Side-chain swaps in a nanobody against an LprI-like domain

The surface this nanobody covers is mostly helical, with nonpolar patches set among polar and acidic side chains. It belongs to a lysozyme inhibitor LprI-like N-terminal domain-containing protein from Enterobacterales.

Target sequence: MKLFLFSIVFASFISSAANDNYSQIDELCRKNNPDINNSVVMGCADSASDDAKKSINESYKQIIRLIKSRYENDPDTANNELTRFELAQKSWLAYRENWCDSQGFLIGSPMYSICRMDENIARADALSDYFEHLTQ

Starting nanobody sequence: EVQLVESGGGLVQPGGSLTLSCAASGFSFKLSIDAWYRQAPGKKRELVAAIFQTGNTNYMDSVKGRFTISRDNAKNSVYLQMNSLRAEDTAVYYCARFDLGPRSYLSWGQGTLVTVSS

This is the structural model for those sequences.
């Protein structure tokens, strides 16, 4: 009785670093100099964060316009939903600032920018997905 | 998944110019960073230029002032204008896309050869 072991060796060229946003920004923004310091990485993270903030603002405005249009003949409902959505966004902003300041203080300076980049990207995705869901 | 196809490589004399193009197709996230990398024979792949959605750019020092990265969102395309070409710019040039989100993806094109020679 012969046992055939089929071993599929998957030669992966995946980098040893995790495929999270920080690892991608670190790889992208190293100016081909292994001595690049945290300030260069933070600058690139800030640029990615600016992209995400633009997306957040666009989606927020789209959802606001949708609520106003959908309930144009029901101003009490429109006001209630606009107030709730504004409070949700304000609460998220307060969460982001306190959470990321805590990480920056306890972990170190790159985390002030990296944490905000991650939170902004996640929020941009959430708001964009929410708007797409509302329009279907 | 996004597919990236480079074009525009070729042979050019020192001091000459080329425009590289990268056409993207397929699914892509809203938050992406586009980049050009190059690899000369026997050397490691190195970042040449990157462009963010807001228009912020990053260049390697040796190409600043000579190369310009740009993006045309309507055509889903990224360009590298290369001016004042030098022999040391000879390499295979790769287009790359960094898709940022809860899960990040890095996509590569197959490359286009640029040869700068007399």
């Amino acid at each position: 009785m012969k046992l055939f072991l089929f071993s599929i060796v998957f030669a992966s060229f995946i980098s040893s670093a995790a495929n999270d946003n920080y690892s991608q920004i670190d790889e992208l923004c190293r100016k081909n100099n292994p001595d690049i310091n945290n300030s260069v990485v933070m600058g690139c993270a800030d640029s990615a964060s600016d992209d995400a903030k633009k997306s957040i603002n666009e989606s927020y405005k789209q959802i606001i316009r949708l609520i106003k249009s959908r309930y144009e003949n029901d101003p009490d409902t429109a006001n209630n939903e606009l107030t709730r959505f504004e409070l949700a966004q304000k609460s998220w902003l307060a969460y982001r600032e306190n959470w990321c300041d805590s990480q920056g203080f306890l972990i170190g300076s790159p985390m002030y920018s990296i944490c905000r980049m991650d939170e902004n990207i996640a929020r941009a995705d959430a708001l964009s997905d929410y708007f797409e869901h509302l329009t279907q | 998944e996004v597919q990236l196809v480079e074009s525009g490589g070729g042979l050019v004399q020192p001091g000459g110019s080329l425009t590289l193009s990268c056409a993207a197709s397929g699914f892509s996230f809203k938050l992406s960073i586009d980049a050009w990398y190059r690899q000369a024979p026997g050397k490691k792949r190195e970042l040449v230029a990157a462009i963010f959605q807001t228009g912020n750019t990053n260049y390697m020092d040796s190409v600043k002032g000579r190369f310009t990265i740009s993006r045309d969102n309507a055509k889903n395309s990224v360009y590298l204008q290369m001016n004042s070409l030098r022999a040391e710019d000879t390499a295979v040039y790769y287009c790359a896309r960094f898709d940022l989100g809860p899960r990040s993806y890095l996509s590569w094109g197959q490359g286009t050869l640029v040869t700068v020679s007399s």

Every structure and outcome here is computed, and none comes from a laboratory measurement. Residues are numbered sequentially along each chain, not by an antibody scheme. Each candidate makes its swaps in the parent sequence, meaning the best binder so far, whose three recognition loops are CDR1, CDR2 and CDR3.

What do leucine 31 to tyrosine and leucine 100 to aspartate do to the strength of the complex? They are predicted to weaken it greatly, so neither is kept. In the parent, Leu31 in CDR1 rests against target Asp51, Ala52 and Ile121, while Leu100 in CDR3 meets target Asn21 and the same Ile121. The candidate cannot be placed reliably on the target. A bulky ring and a negative charge may both suit this partly nonpolar patch poorly, but their effects cannot be separated.

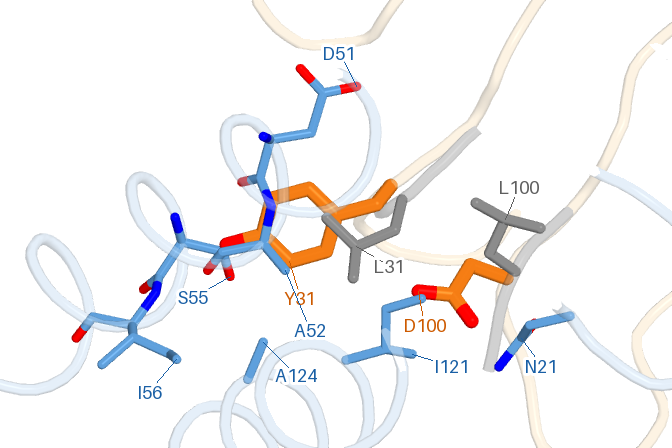
Leucine 31 to tyrosine and leucine 100 to aspartate are overlaid on the parent pose, with old side chains gray, new ones orange and target residues, including Asn21, Asp51 and Ile121, blue. Dashes in these pictures mark polar contacts in a single prediction; the text counts only contacts that most of the models share.

Is the nanobody a worse binder than its parent after leucine 100 to asparagine? Yes, its predicted binding is far worse, and the leucine stays. No dependable pose emerges. Asparagine is close to leucine in size and uncharged, which suggests that the contact with target Ile121 depends on a nonpolar side chain.

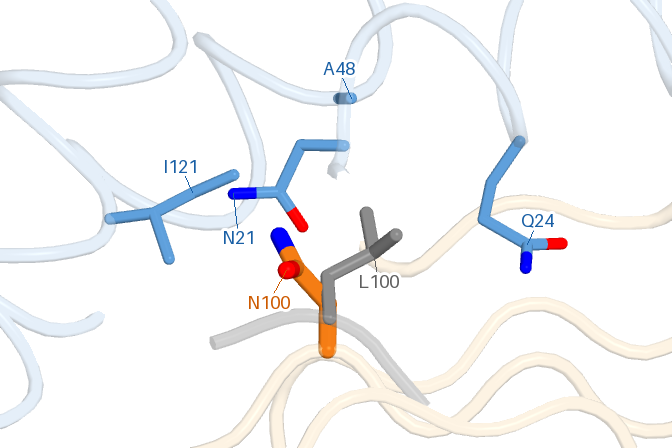
Leucine 100 to asparagine is overlaid on the parent pose near target Asn21, Gln24 and Ile121.

How does phenylalanine 98 to leucine alter recognition of the target? Predicted recognition improves, and this candidate becomes the parent sequence. The CDR3 phenylalanine lies against target Gln24 and Leu28, whereas leucine keeps close contact only with Gln24. A smaller, more adaptable nonpolar group may fit more comfortably, though the contacts alone do not explain the gain.

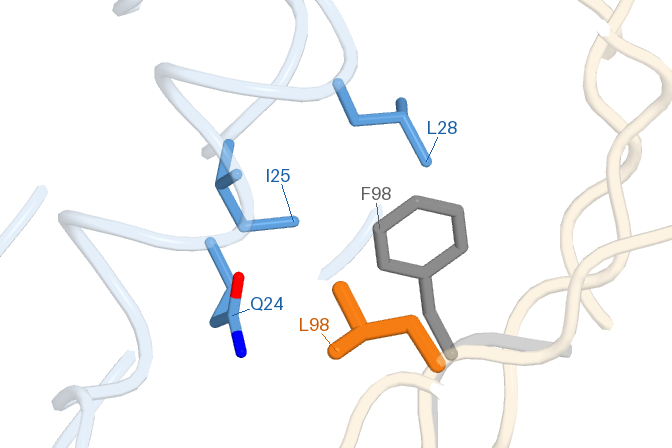
Phenylalanine 98 to leucine is shown with target Gln24, Ile25 and Leu28.

What does serine 104 to valine do to binding? It severely impairs predicted binding and is dropped. The parent's Ser104, in CDR3, sits against target Asn21 and Gln24, while the candidate's placement is uncertain. Valine branches close to the backbone, so it may crowd these neighbours or favor a different loop shape.

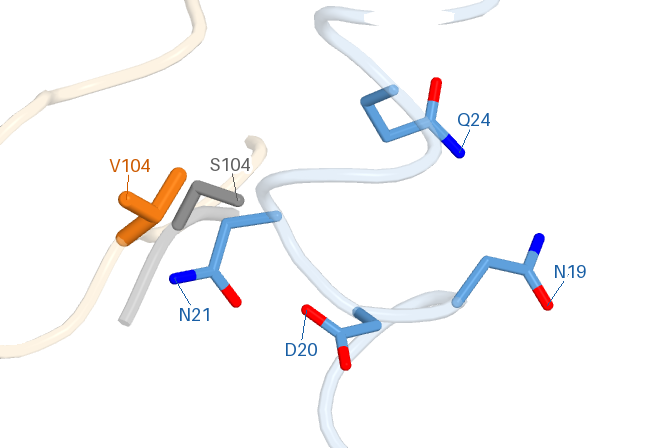
Serine 104 to valine is shown with target Asn19, Asp20, Asn21 and Gln24.

Is binding stronger or weaker with threonine 54 to arginine? It is predicted to be much weaker, so the parent stands. Binder Thr54 in CDR2 touches target Asp50, Asp51 and Lys54, and hydrogen bonds to Asp51 through both backbone and side chain. Arginine might seem a match for those aspartates, yet it yields no trustworthy pose. The short hydroxyl-bearing side chain probably offers a geometry that a long, charged one cannot reproduce.

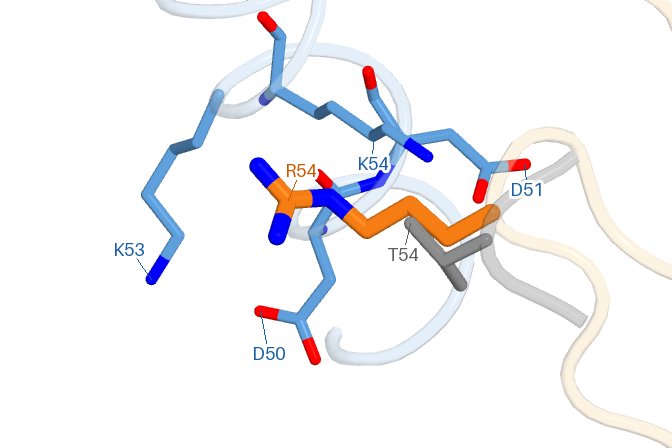
Threonine 54 to arginine is overlaid on the parent pose near target Asp50, Asp51 and Lys54.

Do leucine 31 to methionine and phenylalanine 52 to valine reduce the binder's hold? Yes, the modelled hold is greatly reduced, and both are discarded. The parent's Phe52 in CDR2 covers target Cys44, Ser47 and Ala48, and its Leu31 meets target Asp51, Ala52 and Ile121. Valine may be too short to replace the ring, and methionine is more flexible than leucine, but the pose is unresolved and either swap could be responsible.

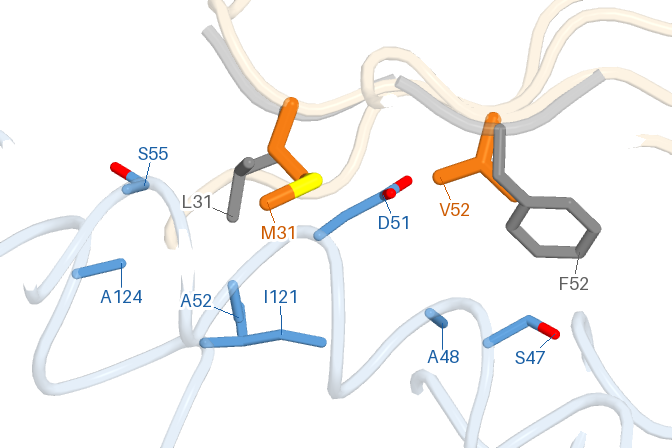
Leucine 31 to methionine and phenylalanine 52 to valine are overlaid on the parent pose near target Ser47, Ala48, Ala52 and Ile121.

What happens to the strength of the complex with phenylalanine 52 to lysine and leucine 100 to threonine? Its computed strength falls sharply, leaving the parent unchanged. Lysine puts a charge where the ring covers target Cys44, Ser47 and Ala48, and threonine offers less nonpolar surface to target Ile121. Both are plausible costs, although there is no credible pose in which to examine them.

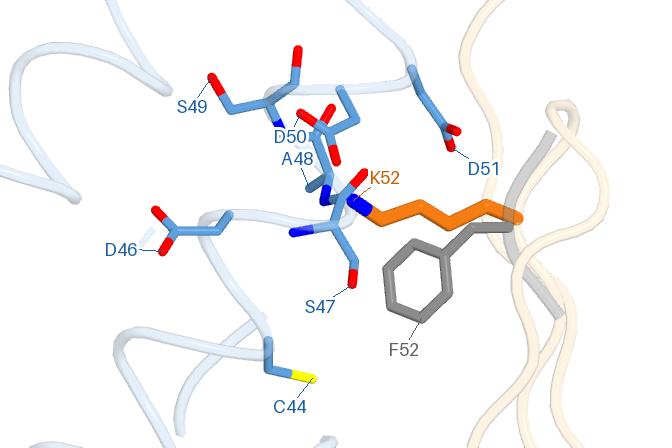
Phenylalanine 52 to lysine is overlaid on the parent pose near target Cys44, Ser47 and Ala48.

Does leucine 98 to lysine make a worse binder than the parent sequence? Yes, it is expected to bind far worse, so Leu98 remains. That leucine leans on target Gln24, with target Ile25 and Leu28 nearby, and the lysine candidate finds no settled position. Since phenylalanine and leucine both support a complex, the likely problem is burying a charge beside nonpolar residues.

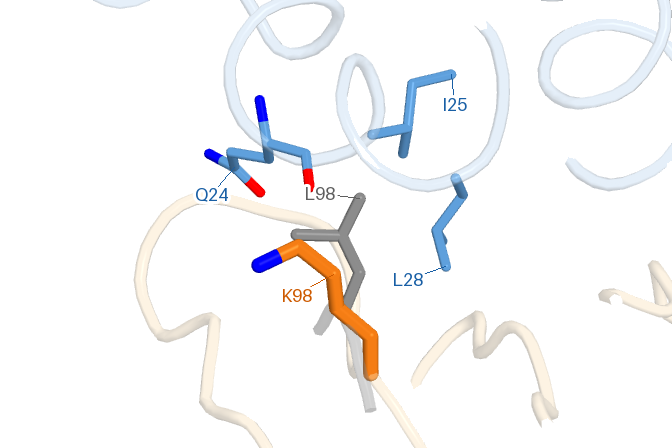
Leucine 98 to lysine is shown with target Gln24, Ile25 and Leu28.

How does serine 104 to arginine change the way the binder recognises its target? Modelled recognition worsens greatly, and the swap is set aside. Serine's contacts with target Asn21 and Gln24 give way to an uncertain placement. Taken with the valine result, this suggests that the site is particular about shape and has little room for a long side chain.

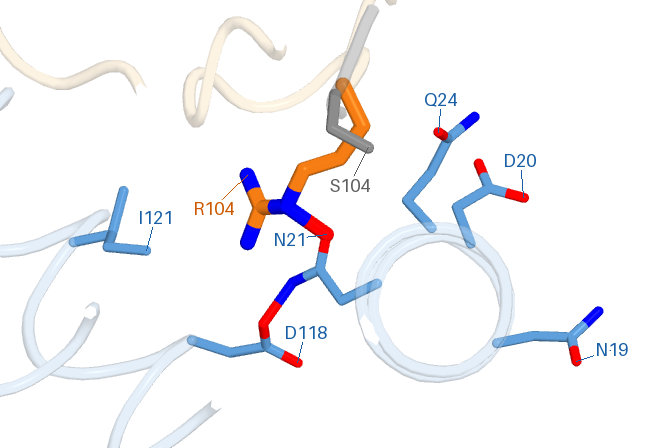
Serine 104 to arginine is shown with target Asn19, Asp20, Asn21, Gln24 and Asp118.

What effect does asparagine 56 to glycine have on binding? Predicted binding is heavily impaired, so the asparagine is retained. This CDR2 residue only grazes target Ser47 and Asp50 in the parent, too little to explain why the candidate lacks a reliable pose. Glycine may loosen the loop that also carries the binder's Phe52 and Thr54.

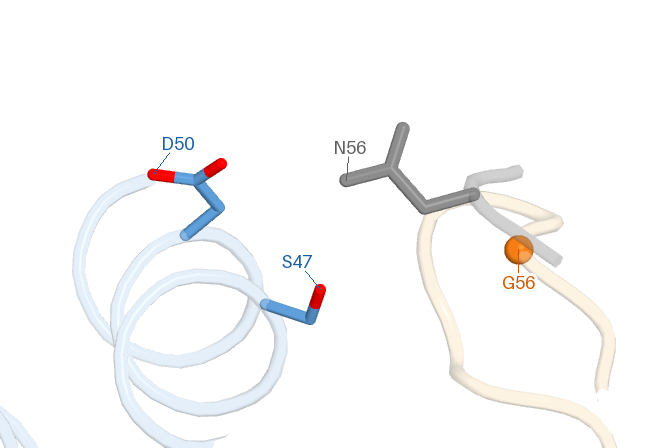
Asparagine 56 to glycine is shown with target Ser47 and Asp50.

Which word fits binding after phenylalanine 52 to lysine alone, stronger or weaker? Weaker, by a wide margin in the prediction, and the parent keeps Phe52. Even with binder Leu100 intact, no convincing pose appears, so this swap is damaging by itself. The small target residues Cys44, Ser47 and Ala48 probably form a shallow surface better covered by a broad ring than by a thin, charged chain.

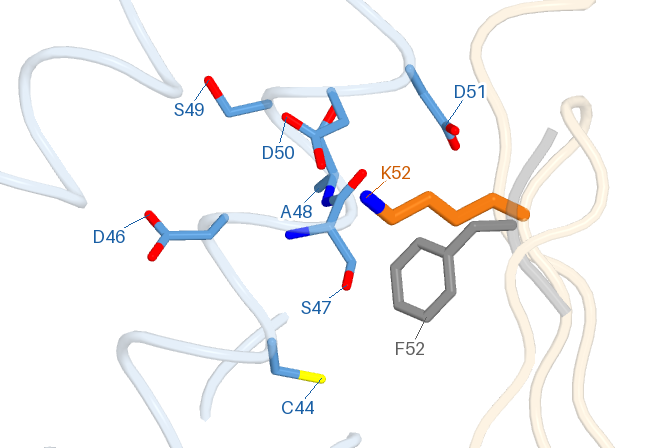
Phenylalanine 52 to lysine is overlaid on the parent pose beside target Cys44, Ser47, Ala48 and Asp51.

Do glutamine 53 to histidine and arginine 103 to asparagine loosen the hold on the target? Yes, the predicted hold is much looser, and neither is carried forward. The parent's Gln53 in CDR2 lies against target Asp51 and hydrogen bonds to it through the backbone, while its Arg103 in CDR3 just brushes target Asn21. Histidine may disturb the fit around Asp51, but with the pose in doubt, losing the arginine could matter too.

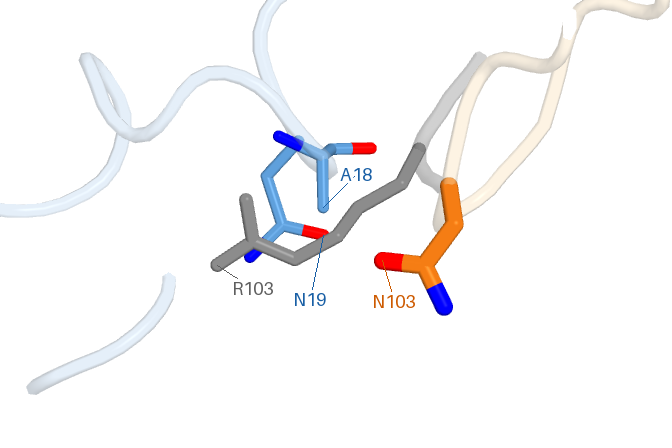
Arginine 103 to asparagine is shown with target Ala18 and Asn19.

What do glutamine 53 to histidine and proline 102 to aspartate do to the complex? They greatly weaken the modelled complex and are both rejected. Binder Pro102 in CDR3 makes only glancing contact with target Asp125, which an aspartate could repel. Histidine again replaces the glutamine beside target Asp51, and again the binder cannot be placed with confidence. That casts suspicion on histidine without isolating its effect.

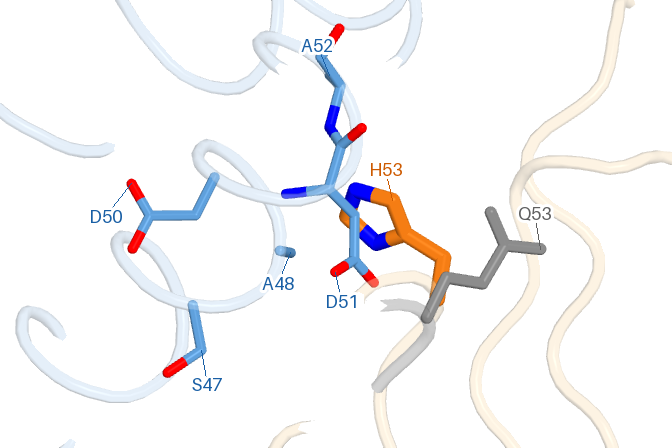
Glutamine 53 to histidine is overlaid on the parent pose near target Ser47, Asp50 and Asp51.

Is the binder worse after isoleucine 33 to valine and glutamine 53 to serine? Yes, computed binding is far worse, and the parent is kept. Binder Ile33 in CDR1 lightly touches target Ile25, Leu28 and Ala48, and binder Gln53 meets target Asp51. Both swaps shorten a side chain and may leave gaps, though no reliable pose shows which matters more.

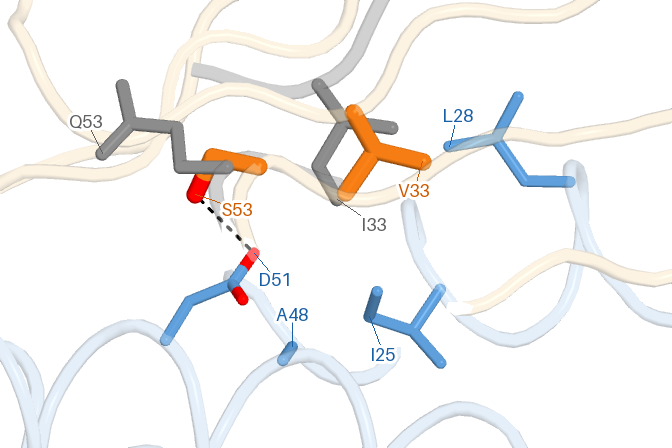
Isoleucine 33 to valine and glutamine 53 to serine are shown with target Ile25, Leu28, Ala48 and Asp51.

How does proline 102 to arginine affect recognition? Recognition is predicted to improve, making this the new parent sequence. Like proline, arginine only skims target Asp125. Elsewhere, however, binder Leu100 gains contact with target Ile25, and binder Ser104 forms a backbone-to-backbone hydrogen bond with target Asn19. Removing proline may let CDR3 settle differently, and a positive charge may suit the acidic neighbourhood, although no salt bridge from this arginine appears.

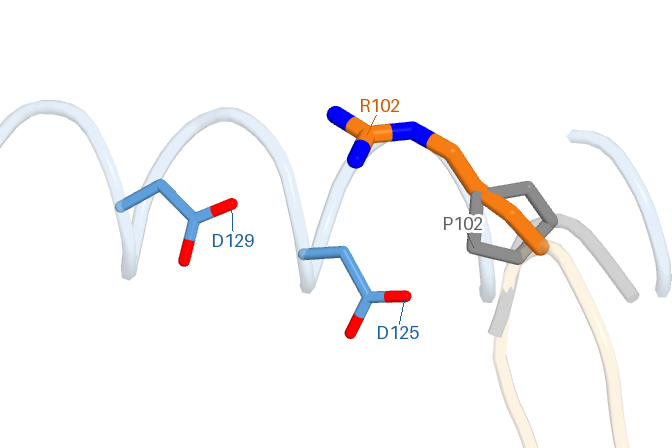
Proline 102 to arginine is shown with target Asp125 and Asp129.

What do asparagine 58 to phenylalanine and serine 104 to proline do to binding? They greatly enhance predicted binding, and both are kept. In CDR2, Asn58 scarcely reaches target Val40 and Cys44, whereas Phe58 rests against Val40. In CDR3, proline gives up serine's hydrogen bonds to target Asn19 but nestles against target Asn19, Asp20, Asn21 and Gln24. The binder's framework Trp108 also gains contact with target Lys31. The phenyl ring may bury more nonpolar surface, and proline may fix a loop shape that valine and arginine do not, but neither swap can be credited alone.

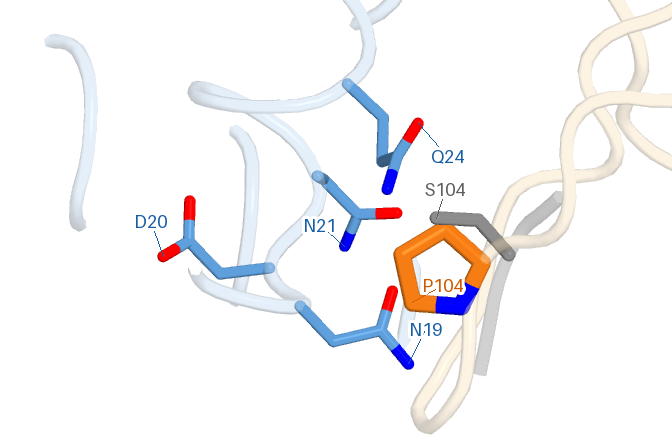
Serine 104 to proline is shown with target Asn19, Asp20, Asn21 and Gln24.

This candidate is the best overall, with a confidently modelled interface and far better predicted binding than the start. It carries Phe58, Leu98, Arg102 and Pro104.

Final nanobody sequence: EVQLVESGGGLVQPGGSLTLSCAASGFSFKLSIDAWYRQAPGKKRELVAAIFQTGNTFYMDSVKGRFTISRDNAKNSVYLQMNSLRAEDTAVYYCARLDLGRRPYLSWGQGTLVTVSS

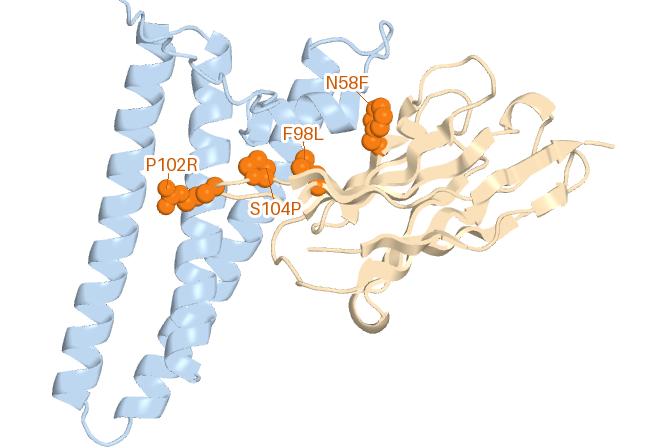
The whole final complex is shown with the target pale blue, the binder pale orange and the side chains that differ from the start as orange spheres.

What does this target want from a binder? The predictions favor nonpolar cover for its helices: binder Leu31 and Leu100 around target Ile121, binder Leu98 against target Gln24, Ile25 and Leu28, and an aromatic ring at binder position 52 over target Cys44, Ser47 and Ala48. They also favor keeping the polar side of CDR2, where Gln53 and Thr54 hydrogen bond to target Asp51 and Asn56 to target Ser47. Arginine is preferred to proline at binder position 102, and Phe58 with Pro104 is favored as a pair. Framework residues Tyr37, Arg45, Leu47 and Trp108 extend the modelled interface over target Leu28, Cys29 and Lys31.

On the binder, the predictions argue against lysine at 52 or 98, polar replacements for Leu100, glycine at 56, and valine or arginine at 104. They also disfavor trading Thr54 for arginine, even with acidic target residues close by.